Client: This site offers exposed aromatic and methionine side chains, bordered by loops with bare backbone and a few charges. How does a binder cover the greasy part while satisfying the polar rim?

Consultant: That is the problem for a 76-residue minibinder against this archaeal gingipain domain-containing protein. Every structure and outcome here is a computed prediction, not an assay result.

Client: The target sequence is: MYTKEEAKKVIEFALSMGGKTATVIIDDSLWPFKTEMTLTKCDPWWDSGGNLRTNPRYNIDWDTRDTTTGTILAMGSFDFNDLEDGAEKLARQINESKAYLFMGGVAVSSPCSTER

The starting binder is: GKKIRFLMNNYTKEEQRERVEKAVDSEEDLDLAKEFLEDLLEILNEDVDFPPEFKKNVKDLKEIAKELIEEIEEEQ

Predicted complex (target, then binder):
Amino acid sequence: MYTKEEAKKVIEFALSMGGKTATVIIDDSLWPFKTEMTLTKCDPWWDSGGNLRTNPRYNIDWDTRDTTTGTILAMGSFDFNDLEDGAEKLARQINESKAYLFMGGVAVSSPCSTER
Amino acid sequence: GKKIRFLMNNYTKEEQRERVEKAVDSEEDLDLAKEFLEDLLEILNEDVDFPPEFKKNVKDLKEIAKELIEEIEEEQ
């Protein structure tokens, strides 16, 4: 099981790589899947009212691929500000995707078009 | 918080078994194949956030993993 502590270390490593984006492989050789995580440091933006918005600070895009075929089996995306929150979301989504891939589906989480 | 959304229908128990067996059969080391199945069971047992519509699939997948562990142990 992928832990919040492991996810936090991966996020911290991605942040330490520098640059606006960083891509890290989350590999668990026990599983026939490989997960690629891309961390993006989000730019501040000006809303329609002229207010400077610094949220979200970070975005993670991830996909899980079959190690043999390269086929995308699961994918997700989420925003976060706090490292603990980001680590919790990443660990939960990776663990859930592992089980869901055997239960019937492509797991998709999208941050951008359907806020509810 | 964002949630994972599924784009496809639930597998039948037979479809789930075929997928788990393919993963197990691709692993040459029986100890590692068993460790994979135990890790899958840990996820299924620890995570109670699965949507209610997957409740049967969770139950079936646990059963499949336990049966395959037993089969591996018989070969060892």
């Amino acid at each position: 099981m992928y832990t919040k502590e492991e996810a936090k270390k991966v996020i911290e490593f991605a942040l330490s790589m520098g640059g606006k984006t960083a891509t890290v492989i989350i590999d668990d050789s026990l599983w026939p899947f490989k997960t690629e995580m891309t961390l993006t440091k989000c730019d501040p933006w000006w809303d329609s009212g002229g207010n400077l918005r610094t949220n979200p600070r970070y975005n993670i895009d991830w996909d899980t691929r079959d190690t043999t075929t390269g086929t995308i089996l699961a994918m997700g995306s989420f925003d976060f500000n706090d490292l603990e929150d980001g680590a919790e979301k990443l660990a939960r989504q990776i663990n859930e995707s592992k089980a869901y891939l055997f239960m019937g589906g492509v797991a998709v989480s999208s941050p951008c078009s359907t806020e509810r | 918080g964002k949630k994972i959304r599924f784009l496809m229908n639930n597998y039948t128990k037979e479809e789930q078994r075929e997928r788990v067996e393919k993963a197990v059969d691709s692993e040459e080391d029986l100890d590692l194949a068993k460790e994979f199945l135990e890790d899958l069971l840990e996820i299924l047992n620890e995570d109670v956030d699965f949507p209610p519509e997957f409740k049967k699939n969770v139950k079936d997948l646990k059963e499949i993993a336990k049966e395959l562990i037993e089969e591996i142990e018989e070969e060892q």

What happens with the binder mutations K2->E + Q16->L?

Consultant: The mutant is far inferior to the start by the score, with no reliable pose. K2 lay against target P111, and Q16, in helix 1, against target M103. Either the charge reversal or the lost amide could be responsible.

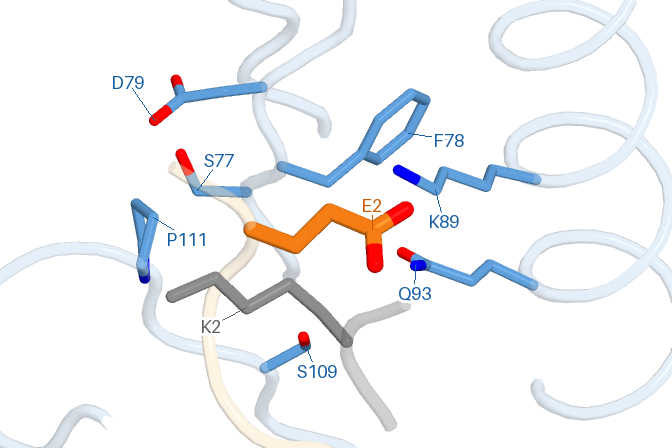
K2->E on the earlier pose near target S109 and P111, with the old side chain gray, the new one orange and target residues blue. These views use one predicted model apiece and draw its polar contacts as dashes; a bond that most other predictions lack is treated as absent in the text.

Client: And K2->D + E46->S?

Consultant: This pair is superior by the score and becomes the running best. D2 leaves target P111 and grazes S109 and S110, while S46 keeps its contact with target M1. Binder V48 now meets target E96, and binder D47 no longer sits near that acid. Reduced repulsion may explain the gain.

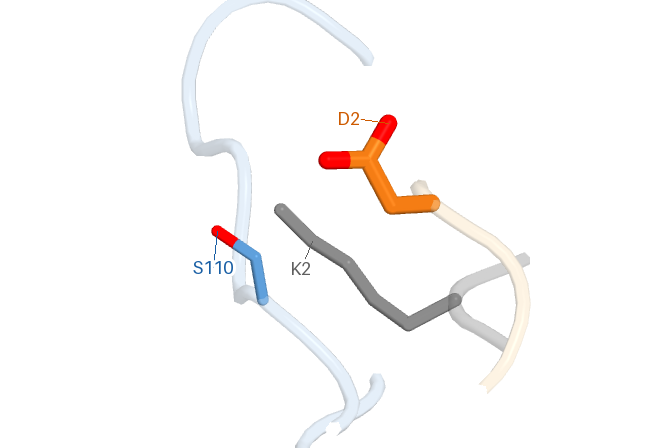
K2->D beside target S110, with the old binder laid onto the new pose.

Client: What about Y11->F + L32->F + L40->W?

Consultant: By the score it is far inferior, and its placement is uncertain. Loop residue Y11 covered target F102, M103 and G104, while L32 and L40 in helix 2 met target L30 and W31. The larger rings may crowd that surface, though Y11's missing hydroxyl could also matter.

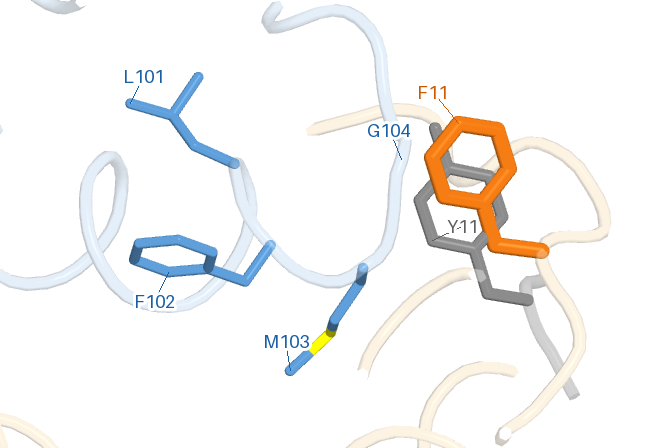
Y11->F near target F102, M103 and G104.

Client: F6->V + Y11->L + D39->L?

Consultant: The score makes it far inferior, and no dependable pose emerges. It removes rings from target Y100 and F102. Leucine also cannot replace D39's hydrogen bonds to target W31 and the M1 backbone.

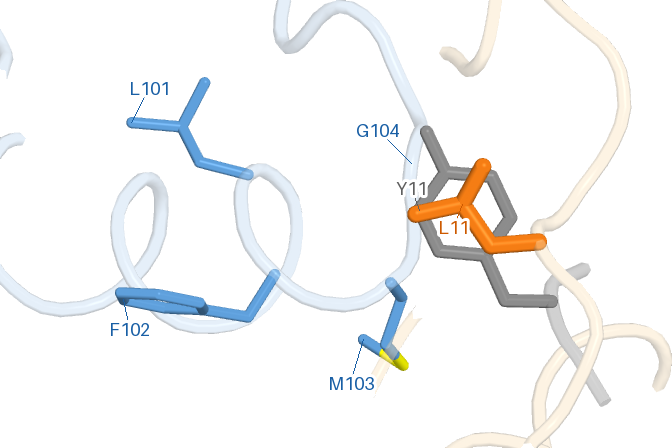
Y11->L near target F102, M103 and G104.

Client: How does R5->P + M8->K + P51->D fare?

Consultant: It is far inferior by the score, without a trustworthy pose. R5 paired its backbone with target V108, and proline has no amide hydrogen to offer. M8 and P51, which rested on target G104 and Y100, both become charged, so there are several suspects.

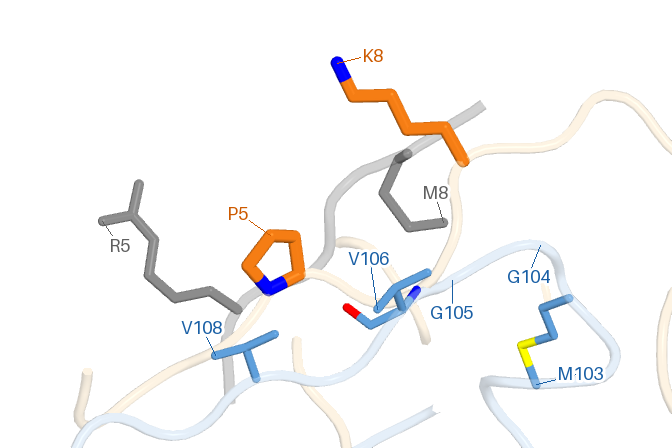
R5->P + M8->K on the earlier pose, near target G104, V106 and V108.

Client: And I4->D + V20->Y + L40->I?

Consultant: Far inferior by the score, with the pose unresolved. I4, V20 and L40 touched target V108, F102 and W31, respectively. Those nonpolar contacts may not tolerate the added charge, bulk or altered branching.

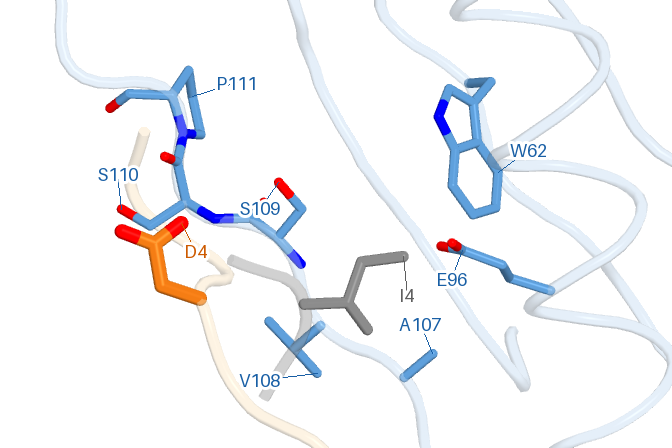
I4->D on the earlier pose, near target A107 and V108.

Client: What does V20->K + L61->V do?

Consultant: It gives a mutant far inferior by the score, with no convincing pose. V20 in helix 1 and L61 in helix 3 both met target F102. A charge on one side and a shorter chain on the other probably spoil that ring's enclosure.

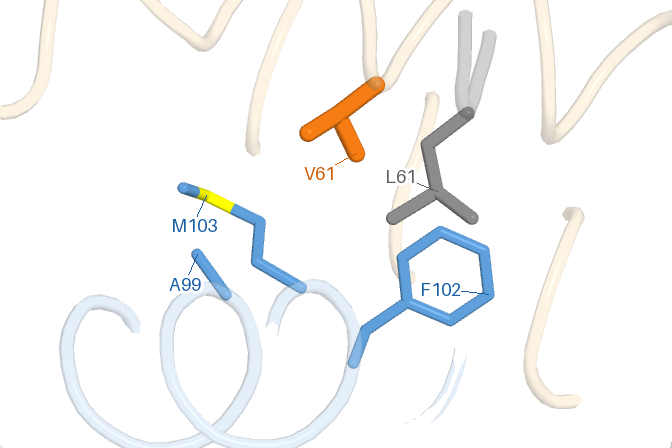
L61->V near target F102 and M103.

Client: D47->N + F50->R + F54->L?

Consultant: The score rates it far inferior, and the binding mode is unclear. D47 had no stable contact, but F50 and F54 both covered target Y100 and M103. Losing both rings is the likelier cause.

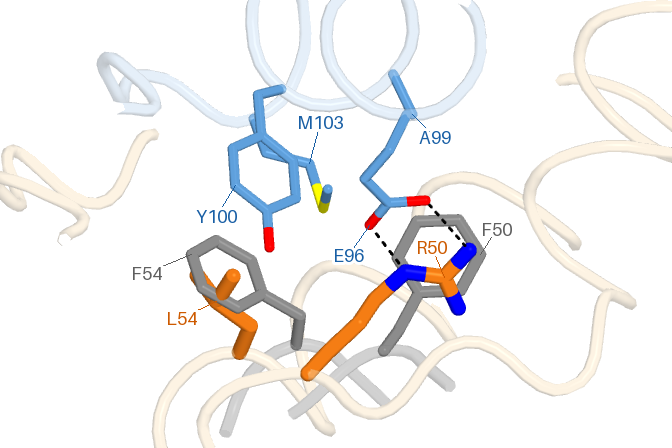
F50->R + F54->L near target A99, Y100 and M103.

Client: What about L7->R + N9->V + E42->L?

Consultant: It is level with the running best by the score and is not kept. Positions 7 and 9 only skim the target loop around G105, before and after, and L42 meets target M1 as E42 did. These edge positions seem permissive.

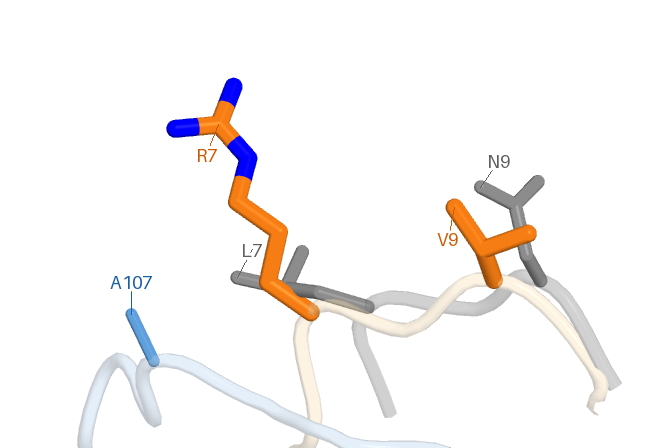
L7->R + N9->V near target A107.

Client: And L44->R + V58->I + L61->I?

Consultant: By the score, this mutant is far inferior, and it cannot be placed reliably. All three original side chains bordered target M103, L44 only lightly. Arginine may bring charge into a nonpolar region, or the isoleucines may fit poorly.

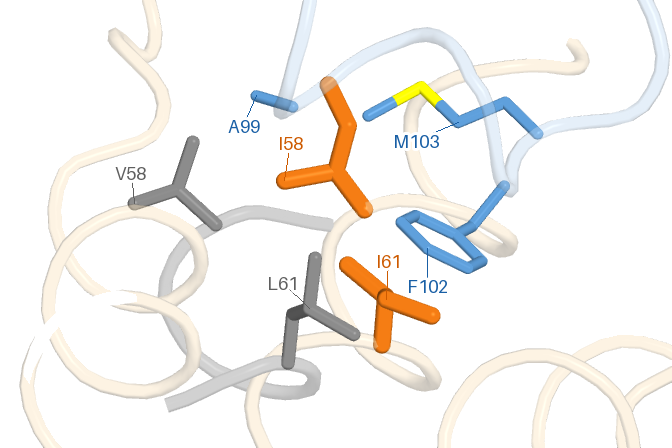
L61->I + V58->I near target F102 and M103.

Client: How about G1->N + K3->H + P51->E?

Consultant: It is superior by the score and takes over as the running best. H3 pairs its backbone with target S110, where K3 merely brushed S109. E51's backbone hydrogen-bonds to target Y100, plausibly because replacing proline frees an amide hydrogen. N1 makes no lasting contact, and no mutation is tested alone.

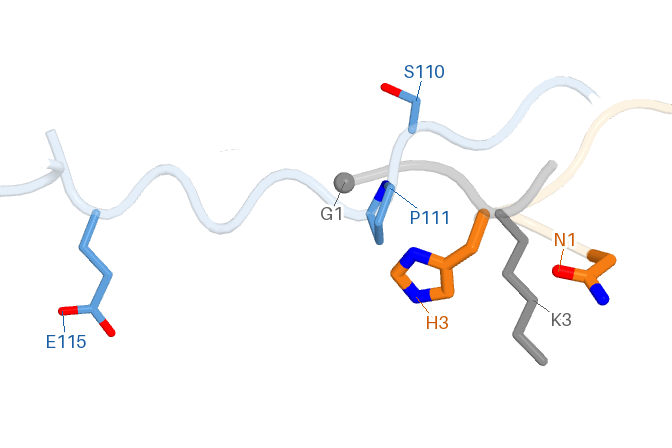
K3->H + G1->N near target S110 and P111.

Client: L7->Y + E27->I + F36->N?

Consultant: This one is inferior by the score. Y7 only grazes target V106, which L7 pressed against, and I27 reaches target W31. N36 hydrogen-bonds to the target's L30 backbone but loses F36's contact with F102, and binder R19 leaves F102 too. The new contacts apparently do not repay those losses.

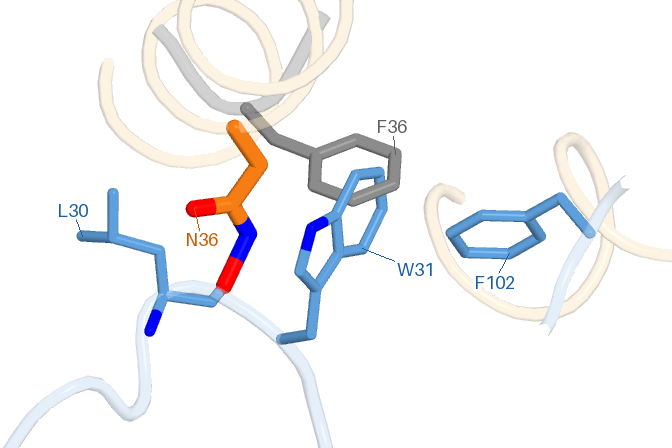
F36->N near target L30, W31 and F102.

Client: What of L40->N + F50->M + N57->P?

Consultant: The result is far inferior by the score, with no credible pose. It puts a polar group where L40 met target W31 and removes F50's ring from target Y100. Proline also deletes N57's hydrogen bond to the target's M103 backbone and may distort helix 3.

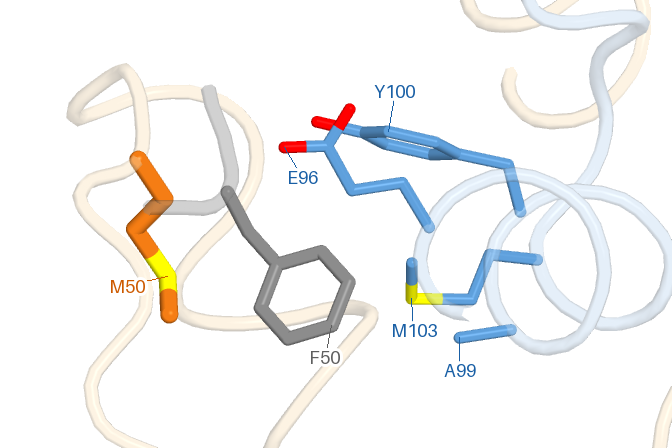
F50->M on the earlier pose, near target A99, Y100 and M103.

Client: And H3->K + A23->V + E27->K?

Consultant: The score finds it superior, so it is the new running best. V23 in helix 1 touches target P32 as well as F102. K27 hydrogen-bonds to the backbone of target S29 and L30, which E27 hardly reached; lysine can donate to carbonyls, whereas glutamate cannot. Restoring K3 gives up the bond to target S110, so that bond looks dispensable.

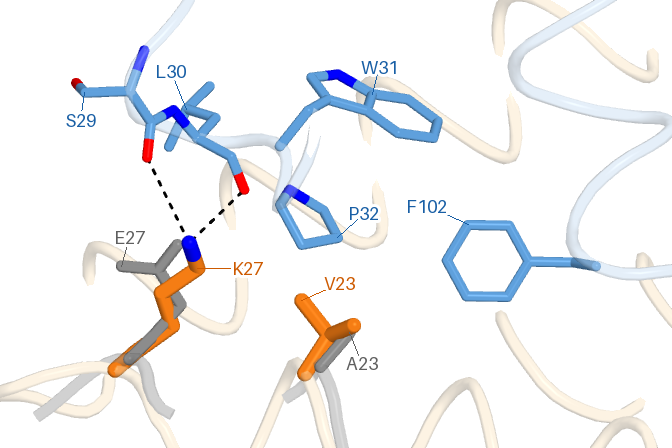
A23->V + E27->K near target S29, L30, P32 and F102.

Client: I43->R + E51->Q + V58->A?

Consultant: It is far inferior by the score, and the binder shifts. I43 spanned target M1, W31, N95 and K98. R43 bonds to the N95 backbone but loses M1 and W31 and brings its positive charge near K98. A58 scarcely reaches target M103, while Q51 keeps the backbone bond to Y100. Lost packing and repulsion are plausible causes.

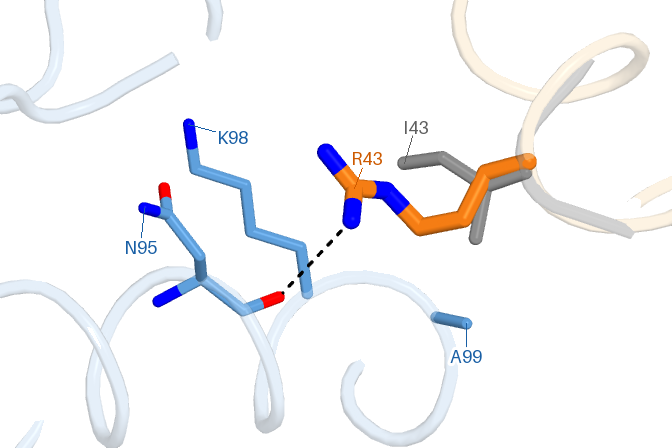
I43->R near target N95 and K98, with the old binder laid onto the new pose.

Client: What happens with M8->K + V20->I + D39->E?

Consultant: The mutant comes out inferior by the score. E39 keeps D39's hydrogen bonds and adds a salt bridge to target K98, while I20 stays on target F102. K8, however, abandons M8's contact with target Y100, which may outweigh the salt bridge.

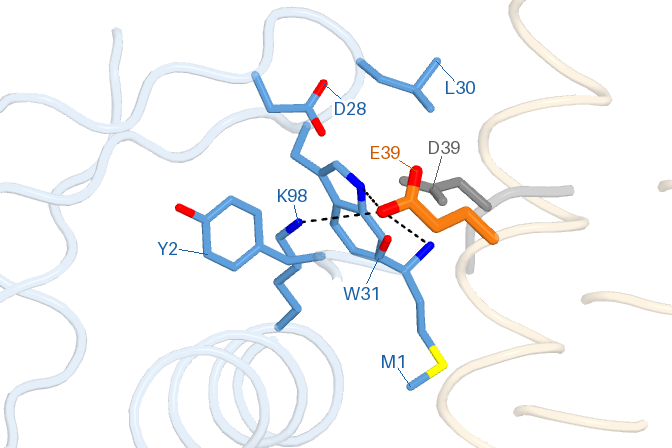
D39->E near target M1, D28, W31 and K98.

Client: And M8->K + K27->F + N57->K?

Consultant: By the score, far inferior. K8 again leaves target Y100. F27 and K57 still touch target L30 and M103 but lose their predecessors' hydrogen bonds to the target backbone, and binder Y11 loses its bond to M103. Packing alone seems a poor substitute here.

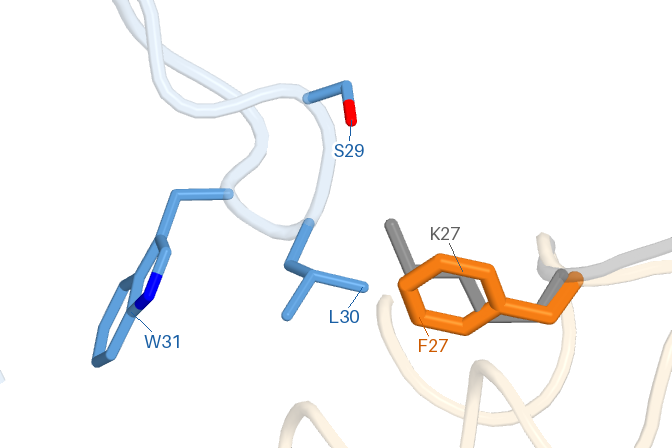
K27->F near target S29, L30 and W31.

Client: What about I4->L + L7->I?

Consultant: The score leaves it about even with the running best, which stays. L4 reaches target Q93, E96, A107 and S109, where I4 only skimmed S109 and S110. Position 7's backbone bond moves from target A107 to V106. The contacts don't explain why the extra packing brings no gain.

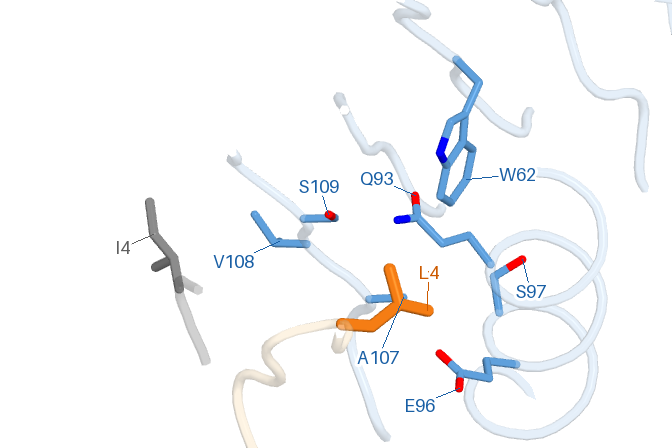
I4->L near target Q93, E96, A107 and S109, with the old binder laid onto the new pose.

Client: Which design is best overall?

Consultant: The one carrying G1->N + K2->D + A23->V + E27->K + E46->S + P51->E. It is far superior to the start by the score, with a confidently predicted interface.

Its sequence is: NDKIRFLMNNYTKEEQRERVEKVVDSKEDLDLAKEFLEDLLEILNSDVDFEPEFKKNVKDLKEIAKELIEEIEEEQ

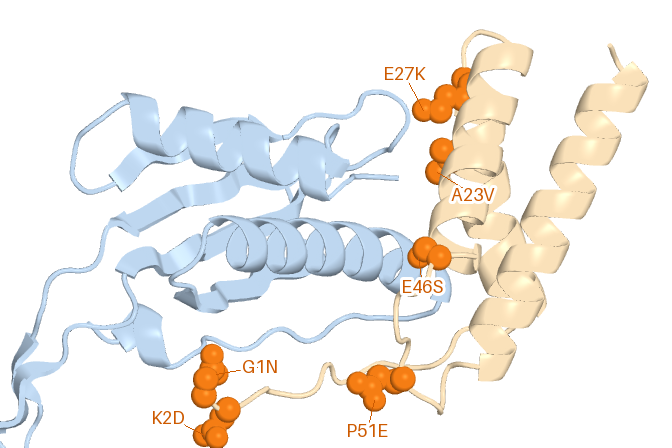
The final complex, with the target pale blue, the binder pale orange and side chains that differ from the start as orange spheres.

Client: So what does this target want?

Consultant: The predictions favor a close nonpolar fit around target W31, Y100, F102 and M103. The binder supplies rings at Y11, F36, F50 and F54, and aliphatic chains at M8, V20, V23, L40, I43, V58 and L61. At the rim, they favor hydrogen bonds to the target backbone from binder K27, D39 and N57, plus a free backbone amide at position 51. Binder positions 7, 9 and 42 appear more flexible.

They disfavor charge in the nonpolar patch, removing or crowding its rings, and proline where the binder makes hydrogen bonds. Like charges near target E96 or K98 also look worth avoiding. Since mutations always came in groups, each position's preference remains an inference.